# Minibinder variants against mouse carbonyl reductase [NADPH] 2

Target, carbonyl reductase [NADPH] 2 from Mus musculus: MKLNFSGLRALVTGAGKGIGRDTVKALHASGAKVVAVTRTNSDLVSLAKECPGIEPVCVDLGDWDATEKALGGIGPVDLLVNNAALVIMQPFLEVTKEAFDRSFSVNLRSVFQVSQMVARDMINRGVPGSIVNVSSMVAHVTFPNLITYSSTKGAMTMLTKAMAMELGPHKIRVNSVNPTVVLTDMGKKVSADPEFARKLKERHPLRKFAEVEDVVNSILFLLSDRSASTSGGGILVDAGYLAS

Starting binder: REAEIERDRHDVILAAFIAISDALNSGSSDAPDDDDAVRETIAEIKVALRTVDPEVKAFVEAQLDIVLEKLN

Here is the predicted structure of the unmutated complex.
């Protein structure tokens, strides 16, 4: 399915690598103007060479004031993808103040902050919009030592619903994607040989992890007018993991 | 017993793969490149493993060391 985003402007966070980077490429190839936001300047430089005309923004979304300064003047946005996140693994009784604050600042507070700015502009212009939150299957199932990360993604489930409810009267849709393990090129390289990787894949009913392209396709669908009646929900891109 | 140890191995390893996968997909890693992002994530995982059953810990660390060997 080929989607057309000509005339629309998208903002993608965590845009330097993996899902975020390939979402930028897919939106750009589909005619959107794309603001690519990440903290690593070299990733933005390489992405701009690949996709001439994207608008790079280098900022650490964990820094509230820097984020406000960097994004306050970017102009109108019609499509938002909140993909920036970090993972810090600690057992519950050993979660540090620093890891907790950093995880919530990047994974959740920045989503509030960026979504507020973008949604206010959509409303002021009287235009429809779409917001996609990149979450995880760990928003819905637990694993050892992921308690802080899972908590931020679990909170994103309710944030998605609450934003959809409040922004719906302004024709702004808000949804999430919830992947399992997603193979980047590096992920394929490091996972190819281990016997245990095969067992992990076998646990999934489809006998595979998710591909970056699979997640990007779901993101673009949720951004597009092909999902006009879809808001407040989440797509599991988990190869059936949670069904079994 | 044996079944519970195998499930624990599965869950701990899957958590580690989720952490590595999401570090590579999210663009917020402090590391300068993908190899360093994986190395940093594995270092954090190994610290977290100190609270896990020693047999499970040893197994998971062996798998993570295989990953580290493929980074260069």

All structures and binding outcomes here were predicted by computer, not measured.

## Helix 2 and the target loop around M89

The E44Q substitution in the starting binder was computed to be favorable. In binder helix 2, E44 had only grazed target V87 and M89. Q44 was similarly peripheral, adding a light touch on target I88, while binder A19 lost its packing against target V87. A neutral amide may have suited this nonpolar patch better than a charge, but the contacts did not clearly explain the gain. This mutant became the current lead.

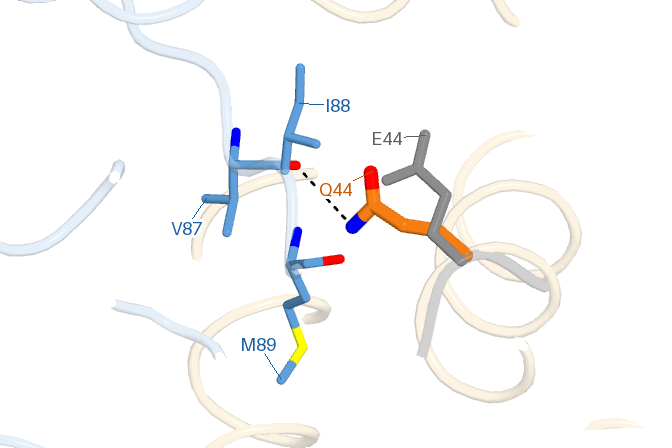
Binder substitution E44Q, with the old side chain in gray, the new one in orange, and target V87, I88 and M89 in blue. The close-ups each come from a single predicted structure, whose polar contacts are dashed; the text follows the consensus of the predictions, so the two can differ.

Adding V12F, A16Y and A48T was computed to be unfavorable. In binder helix 1, F12 kept valine's contact with target P144, and Y16 reached the backbone of target V190 with a hydrogen bond. In helix 2, T48 still bonded to target N145 but packed against P91 in place of M89. Binder T51 lost its own contact with that proline, and binder D34 lost a salt bridge to target K17. The larger side chains may together have shifted the fit, and none was kept.

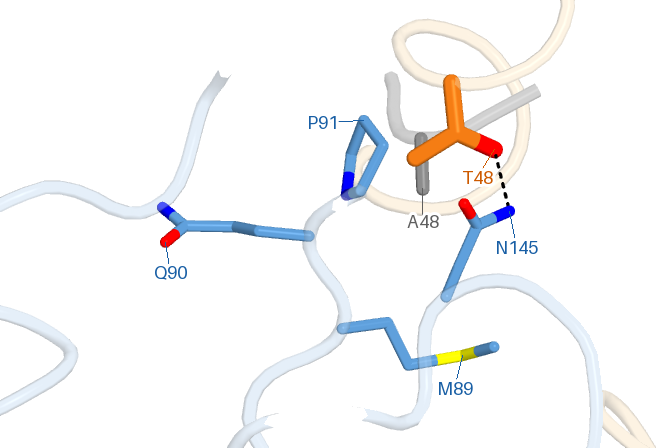
Binder substitution A48T beside target M89, Q90, P91 and N145.

## Helix 1 and the loop that follows it

The combination of H10Q, I13M and S28E was computed to be favorable. Binder Q10 retained histidine's packing against target L200 and R203, added F196 and hydrogen-bonded to R203. Binder M13 covered target F196 and L200, as isoleucine had. In the binder loop, E28 gave up serine's hydrogen bonds to target R39 and A85 and lay against A84 and A85, near the like charge of D60. Binder D11 also gained a salt bridge to target R203, although binder R7 came close to that arginine too. The new polar bonds may have outweighed the repulsions, and all three substitutions entered the current lead.

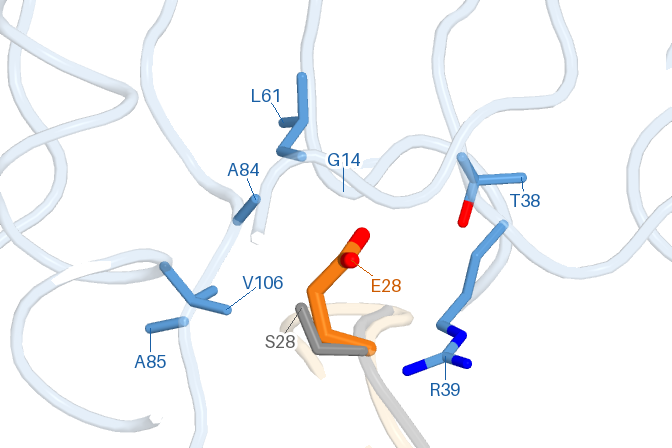
Binder substitution S28E among target residues including R39, A84 and A85.

On its own, F17L was computed to be neutral. The binder's phenylalanine had touched target V181, A192, L200 and F209, whereas leucine reached only V181 and F209. Binder D22 also lost its packing and hydrogen bond with target Y149, while new contacts appeared elsewhere, including binder D35 against target M186. The aromatic ring therefore seemed dispensable, but the current lead was unchanged.

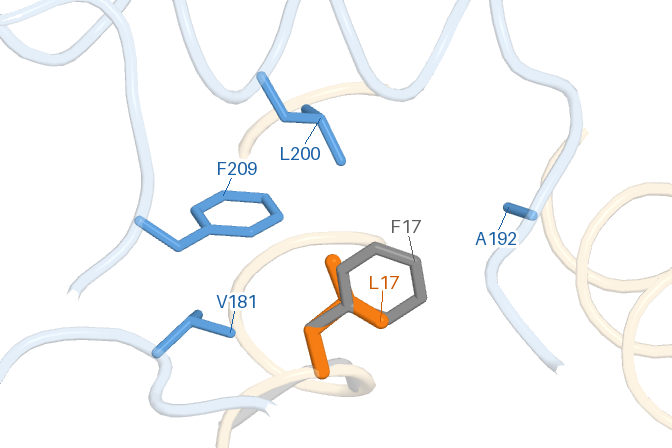
Binder substitution F17L with target V181, A192, L200 and F209.

A mutant carrying R7Q, S21Y, E28H and I66K was computed to be slightly unfavorable. Its charge pairing looked helpful: binder Q7 removed a repulsion with target R203, binder H28 hydrogen-bonded to target D60, and binder K66 formed a salt bridge with target D193. However, binder Y21 lost serine's bond to the backbone of target V182 and extended to G187, V190 and S191, while binder L14 and F17 lost some of their earlier packing. Accommodating tyrosine may have offset the gains, though its effect was not isolated. The set was dropped.

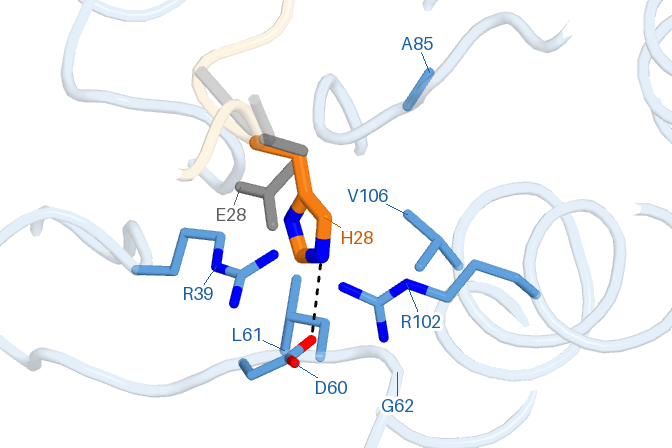
Binder substitution E28H near target R39, D60, L61 and V106.

Together, F17Q, D22E, V52T and V67I were computed to be favorable. Binder Q17 kept only target V181 of the ring's partners. Binder E22, like aspartate, lay against target A85, L86, V87 and Y149 and bonded to Y149, but it lost a bond to the V87 backbone. Binder T52 remained at the fringe of target N145, and binder I67 stayed on target V190. In helix 3, binder Q63 and I66 gained packing against target F196 and A192, respectively. That helix may have settled more snugly, but contacts at the substituted positions did little to explain the result. All four were carried into the current lead.

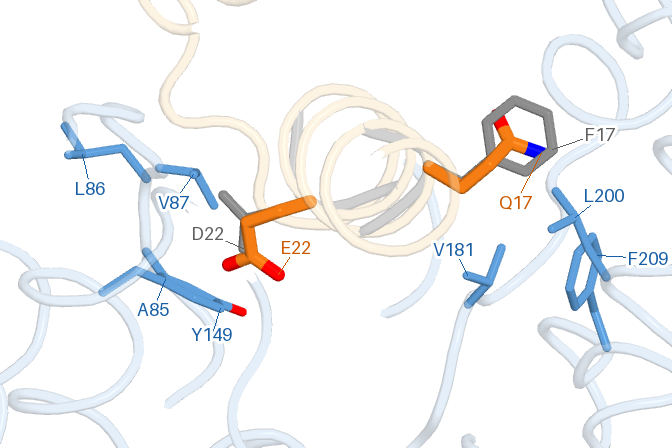
Binder substitutions D22E and F17Q with target A85, L86, V87, Y149, V181, L200 and F209.

## The target helix bearing F196, L200 and R203

The computed effect of M13L was negligible. Leucine covered the same target residues as methionine, F196 and L200, suggesting that either nonpolar side chain could serve here. Nearby, binder L14 traded target L200 and R203 for Y241. The current lead retained M13.

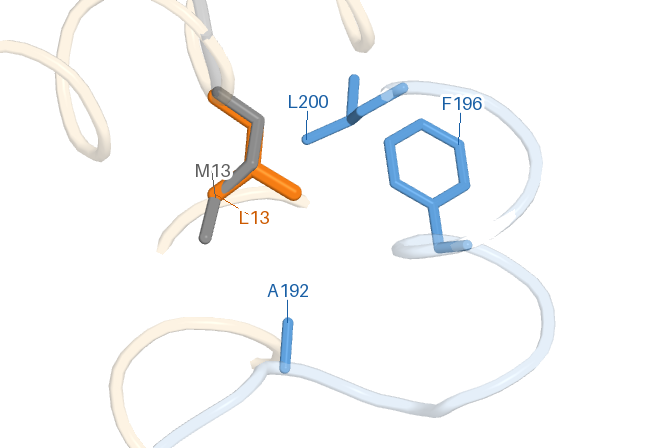
Binder substitution M13L beside target A192, F196 and L200.

Combining Q10E, S26G and D35A was also computed to be neutral. Binder E10 turned glutamine's hydrogen bond with target R203 into a salt bridge. Binder G26 lost serine's packing but still bonded to target A85, backbone to backbone, and binder position 35 only brushed target M186 before and after. The new ion pair may have offered little beyond the bond it replaced, or been offset by the other changes. The mutant was not adopted.

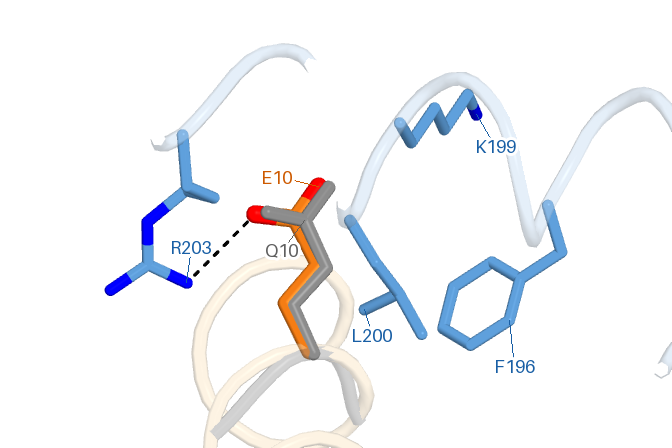
Binder substitution Q10E with target F196, K199, L200 and R203.

With E28M and Q44N as its partners, Q10E again made no appreciable computed difference. The salt bridge to target R203 reappeared. Binder M28 removed the negative charge near target D60 and extended its packing to R39, L86 and V106. In the current lead, Q44 by now packed against target I88 and M89 and bonded to the M89 backbone; the shorter N44 kept the bond but lost I88. The contacts did not explain why the apparent gains brought no benefit, and the current lead stood.

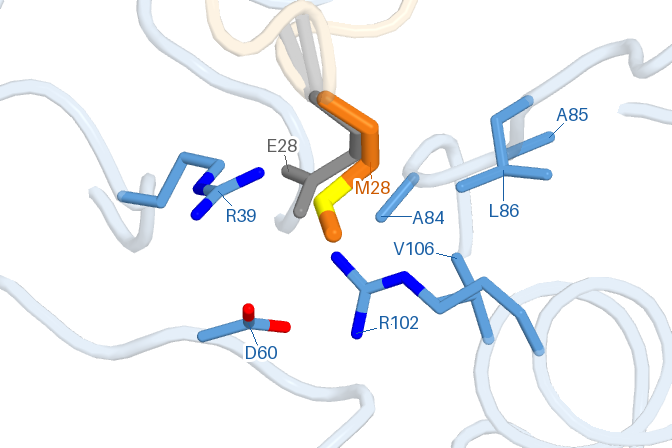
Binder substitution E28M among target R39, D60, A84, A85, L86 and V106.

## The end of helix 1 and its flanking contacts

The mutant with E6D, D11Q, N25M and Q44Y was computed to be unfavorable. Binder D6 preserved a salt bridge to target K199, whereas binder Q11 lost the one to target R203 and bonded to Y241 instead. At the end of helix 1, binder N25 had hydrogen-bonded to target N83 and the backbones of I19 and V182. Methionine packed in the same area with none of those bonds. Binder Y44 exchanged the bond to the target M89 backbone for one to Q90. Losing asparagine's network was a plausible cost, though inseparable from the other changes, and all were discarded.

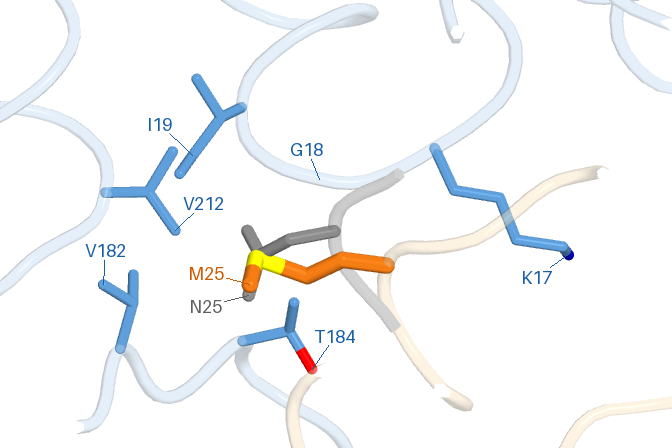
Binder substitution N25M near target G18, I19, V182 and T184.

An unfavorable outcome was computed for Q10F, G27W and Q44V. Binder F10 packed against target R203 but could not replace glutamine's hydrogen bond, and binder D11 lost its salt bridge there. Binder G27 had bonded through its backbone to target T38; tryptophan lost that bond while spreading over target G14, T38, R39, D60, L61 and A84. Binder V44 scarcely reached target I88 and M89. Added bulk apparently failed to repay the polar bonds lost at all three sites, so the current lead was retained.

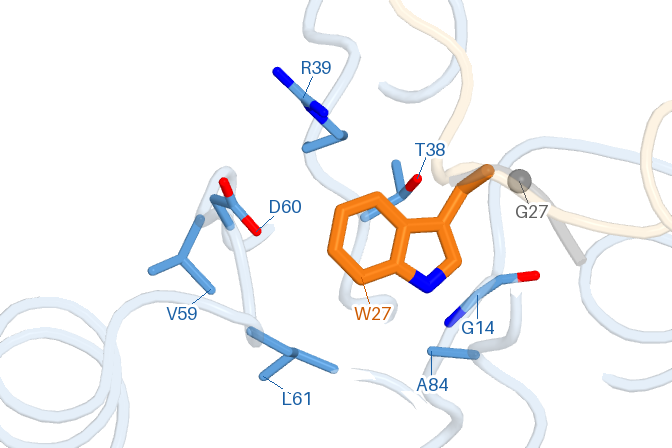
Binder substitution G27W with target G14, T38, R39, D60, L61 and A84.

The set Q10E, S26G and D33S was computed to be neither favorable nor unfavorable. As before, binder E10 paired with target R203 and binder G26 bonded to the backbone of target A85. Binder loop position 33 had no lasting target contact as either residue, although binder D30 lost its salt bridge to target R39. This supported the view that E10 and G26 were tolerated alternatives. Nothing was carried forward.

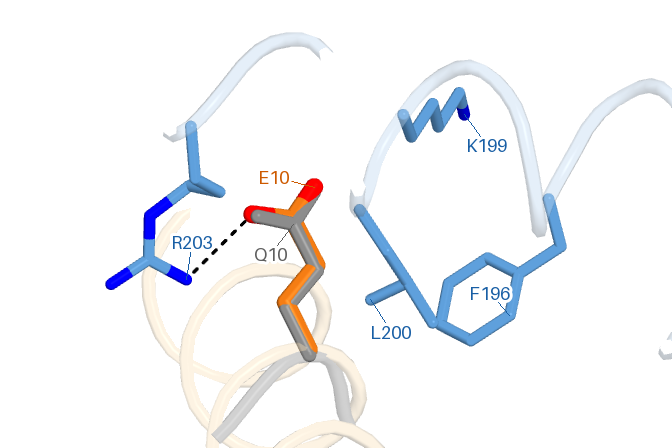
Binder substitution Q10E alongside target F196, K199, L200 and R203.

The single substitution E22I was computed to be neutral. Isoleucine could not hydrogen-bond to target Y149, but it preserved glutamate's packing against A85, L86, V87 and Y149. Filling this space thus seemed sufficient, consistent with the F17L mutant, which had lost the same bond without a net penalty. The current lead kept E22.

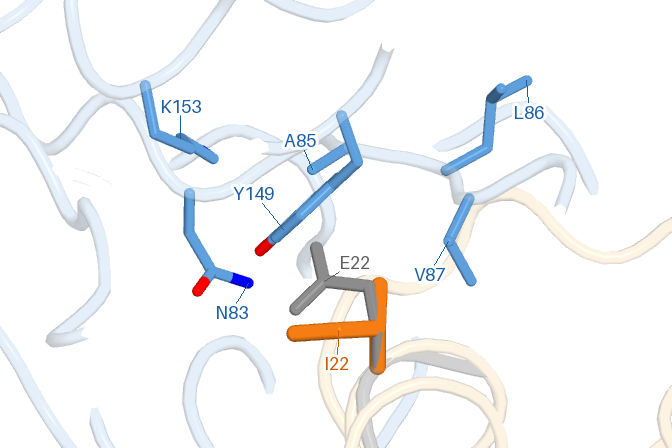
Binder substitution E22I beside target A85, L86, V87 and Y149.

## Helix 3 and the target stretch from T184 to R203

Little net change was computed for Q10I, Q44E and K70Q. Binder I10 stayed on target F196 and L200, but target R203 lost both its hydrogen bond from this position and its salt bridge with binder D11. Binder E44 let go of target I88 and M89, while binder Q70 reproduced lysine's contacts with target V190 and S191. New packing of binder R9, L14 and I18 against target F196, F209 and V138, respectively, may have compensated. The lost bonds were evidently not essential in this combination, which was not adopted.

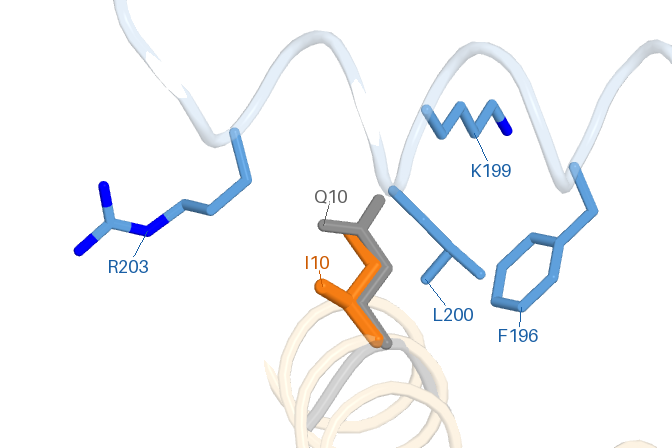
Binder substitution Q10I with target F196, K199, L200 and R203.

Introducing L24Q, I67L and K70D was computed to be unfavorable. Binder Q24 kept leucine's contacts with target G18 and M186 and added a hydrogen bond to T184. Binder L67 extended from target V190 to S191 and A192, and binder D70 kept lysine's contacts. Elsewhere, binder E22 lost packing against target A85 and L86, and binder N25 lost its backbone-to-backbone bond with target I19. The end of helix 1 may have been unseated, but no single substitution could be blamed. The mutant was set aside.

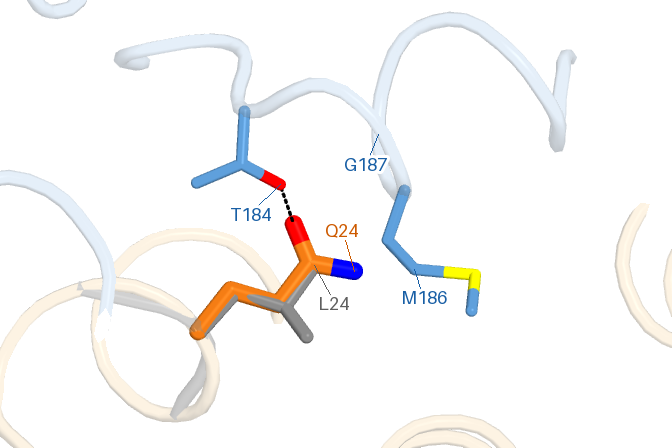
Binder substitution L24Q near target T184, M186 and G187.

## The interface as a whole

The best design carried H10Q, I13M, F17Q, D22E, S28E, E44Q, V52T and V67I. Its predicted binding was far more favorable than that of the starting binder, and its interface was modelled with confidence.

Final binder: REAEIERDRQDVMLAAQIAISEALNSGESDAPDDDDAVRETIAQIKVALRTTDPEVKAFVEAQLDIILEKLN

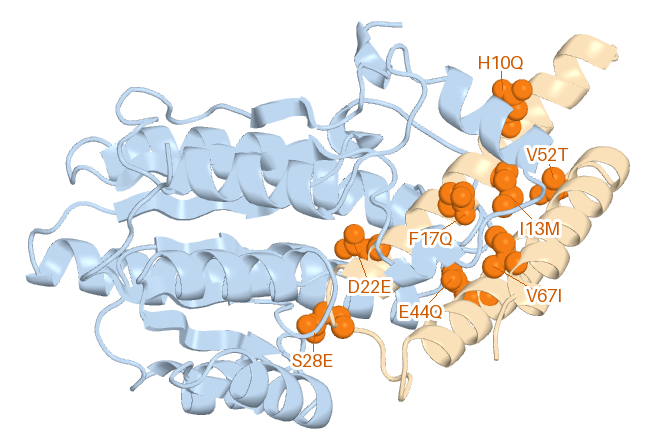
The final complex, with the target in pale blue, the binder in pale orange and side chains that differ from the start as orange spheres.

The predictions favored an interface carried mainly by binder helix 1. Its nonpolar side chains at positions 12 to 15, 18 and 19 covered target V87, M89, F143, P144, L146, F196 and L200, with methionine or leucine serving equally at 13. Binder Q10 and D11 supplied polar partners for target R203, and glutamate was tolerated at 10. Binder position 17 did not need a ring, and position 22 accepted either glutamate or isoleucine against target Y149.

Toward the end of that helix and in the following loop, the favored designs kept compact residues that hydrogen-bonded to the target: S21, N25, serine or glycine at 26, and G27. An amide at binder position 44 suited the target's M89 loop, and binder I67 provided nonpolar contact with target V190.

The predictions argued against combinations that put bulky residues at binder positions 21, 25 or 27, enlarged 12, 16 and 48 together, or joined L24Q with I67L and K70D. Each warning came from grouped substitutions, so none was pinned to one residue. Across the series, extra packing or a new salt bridge often brought no predicted gain when existing contacts were lost along with it.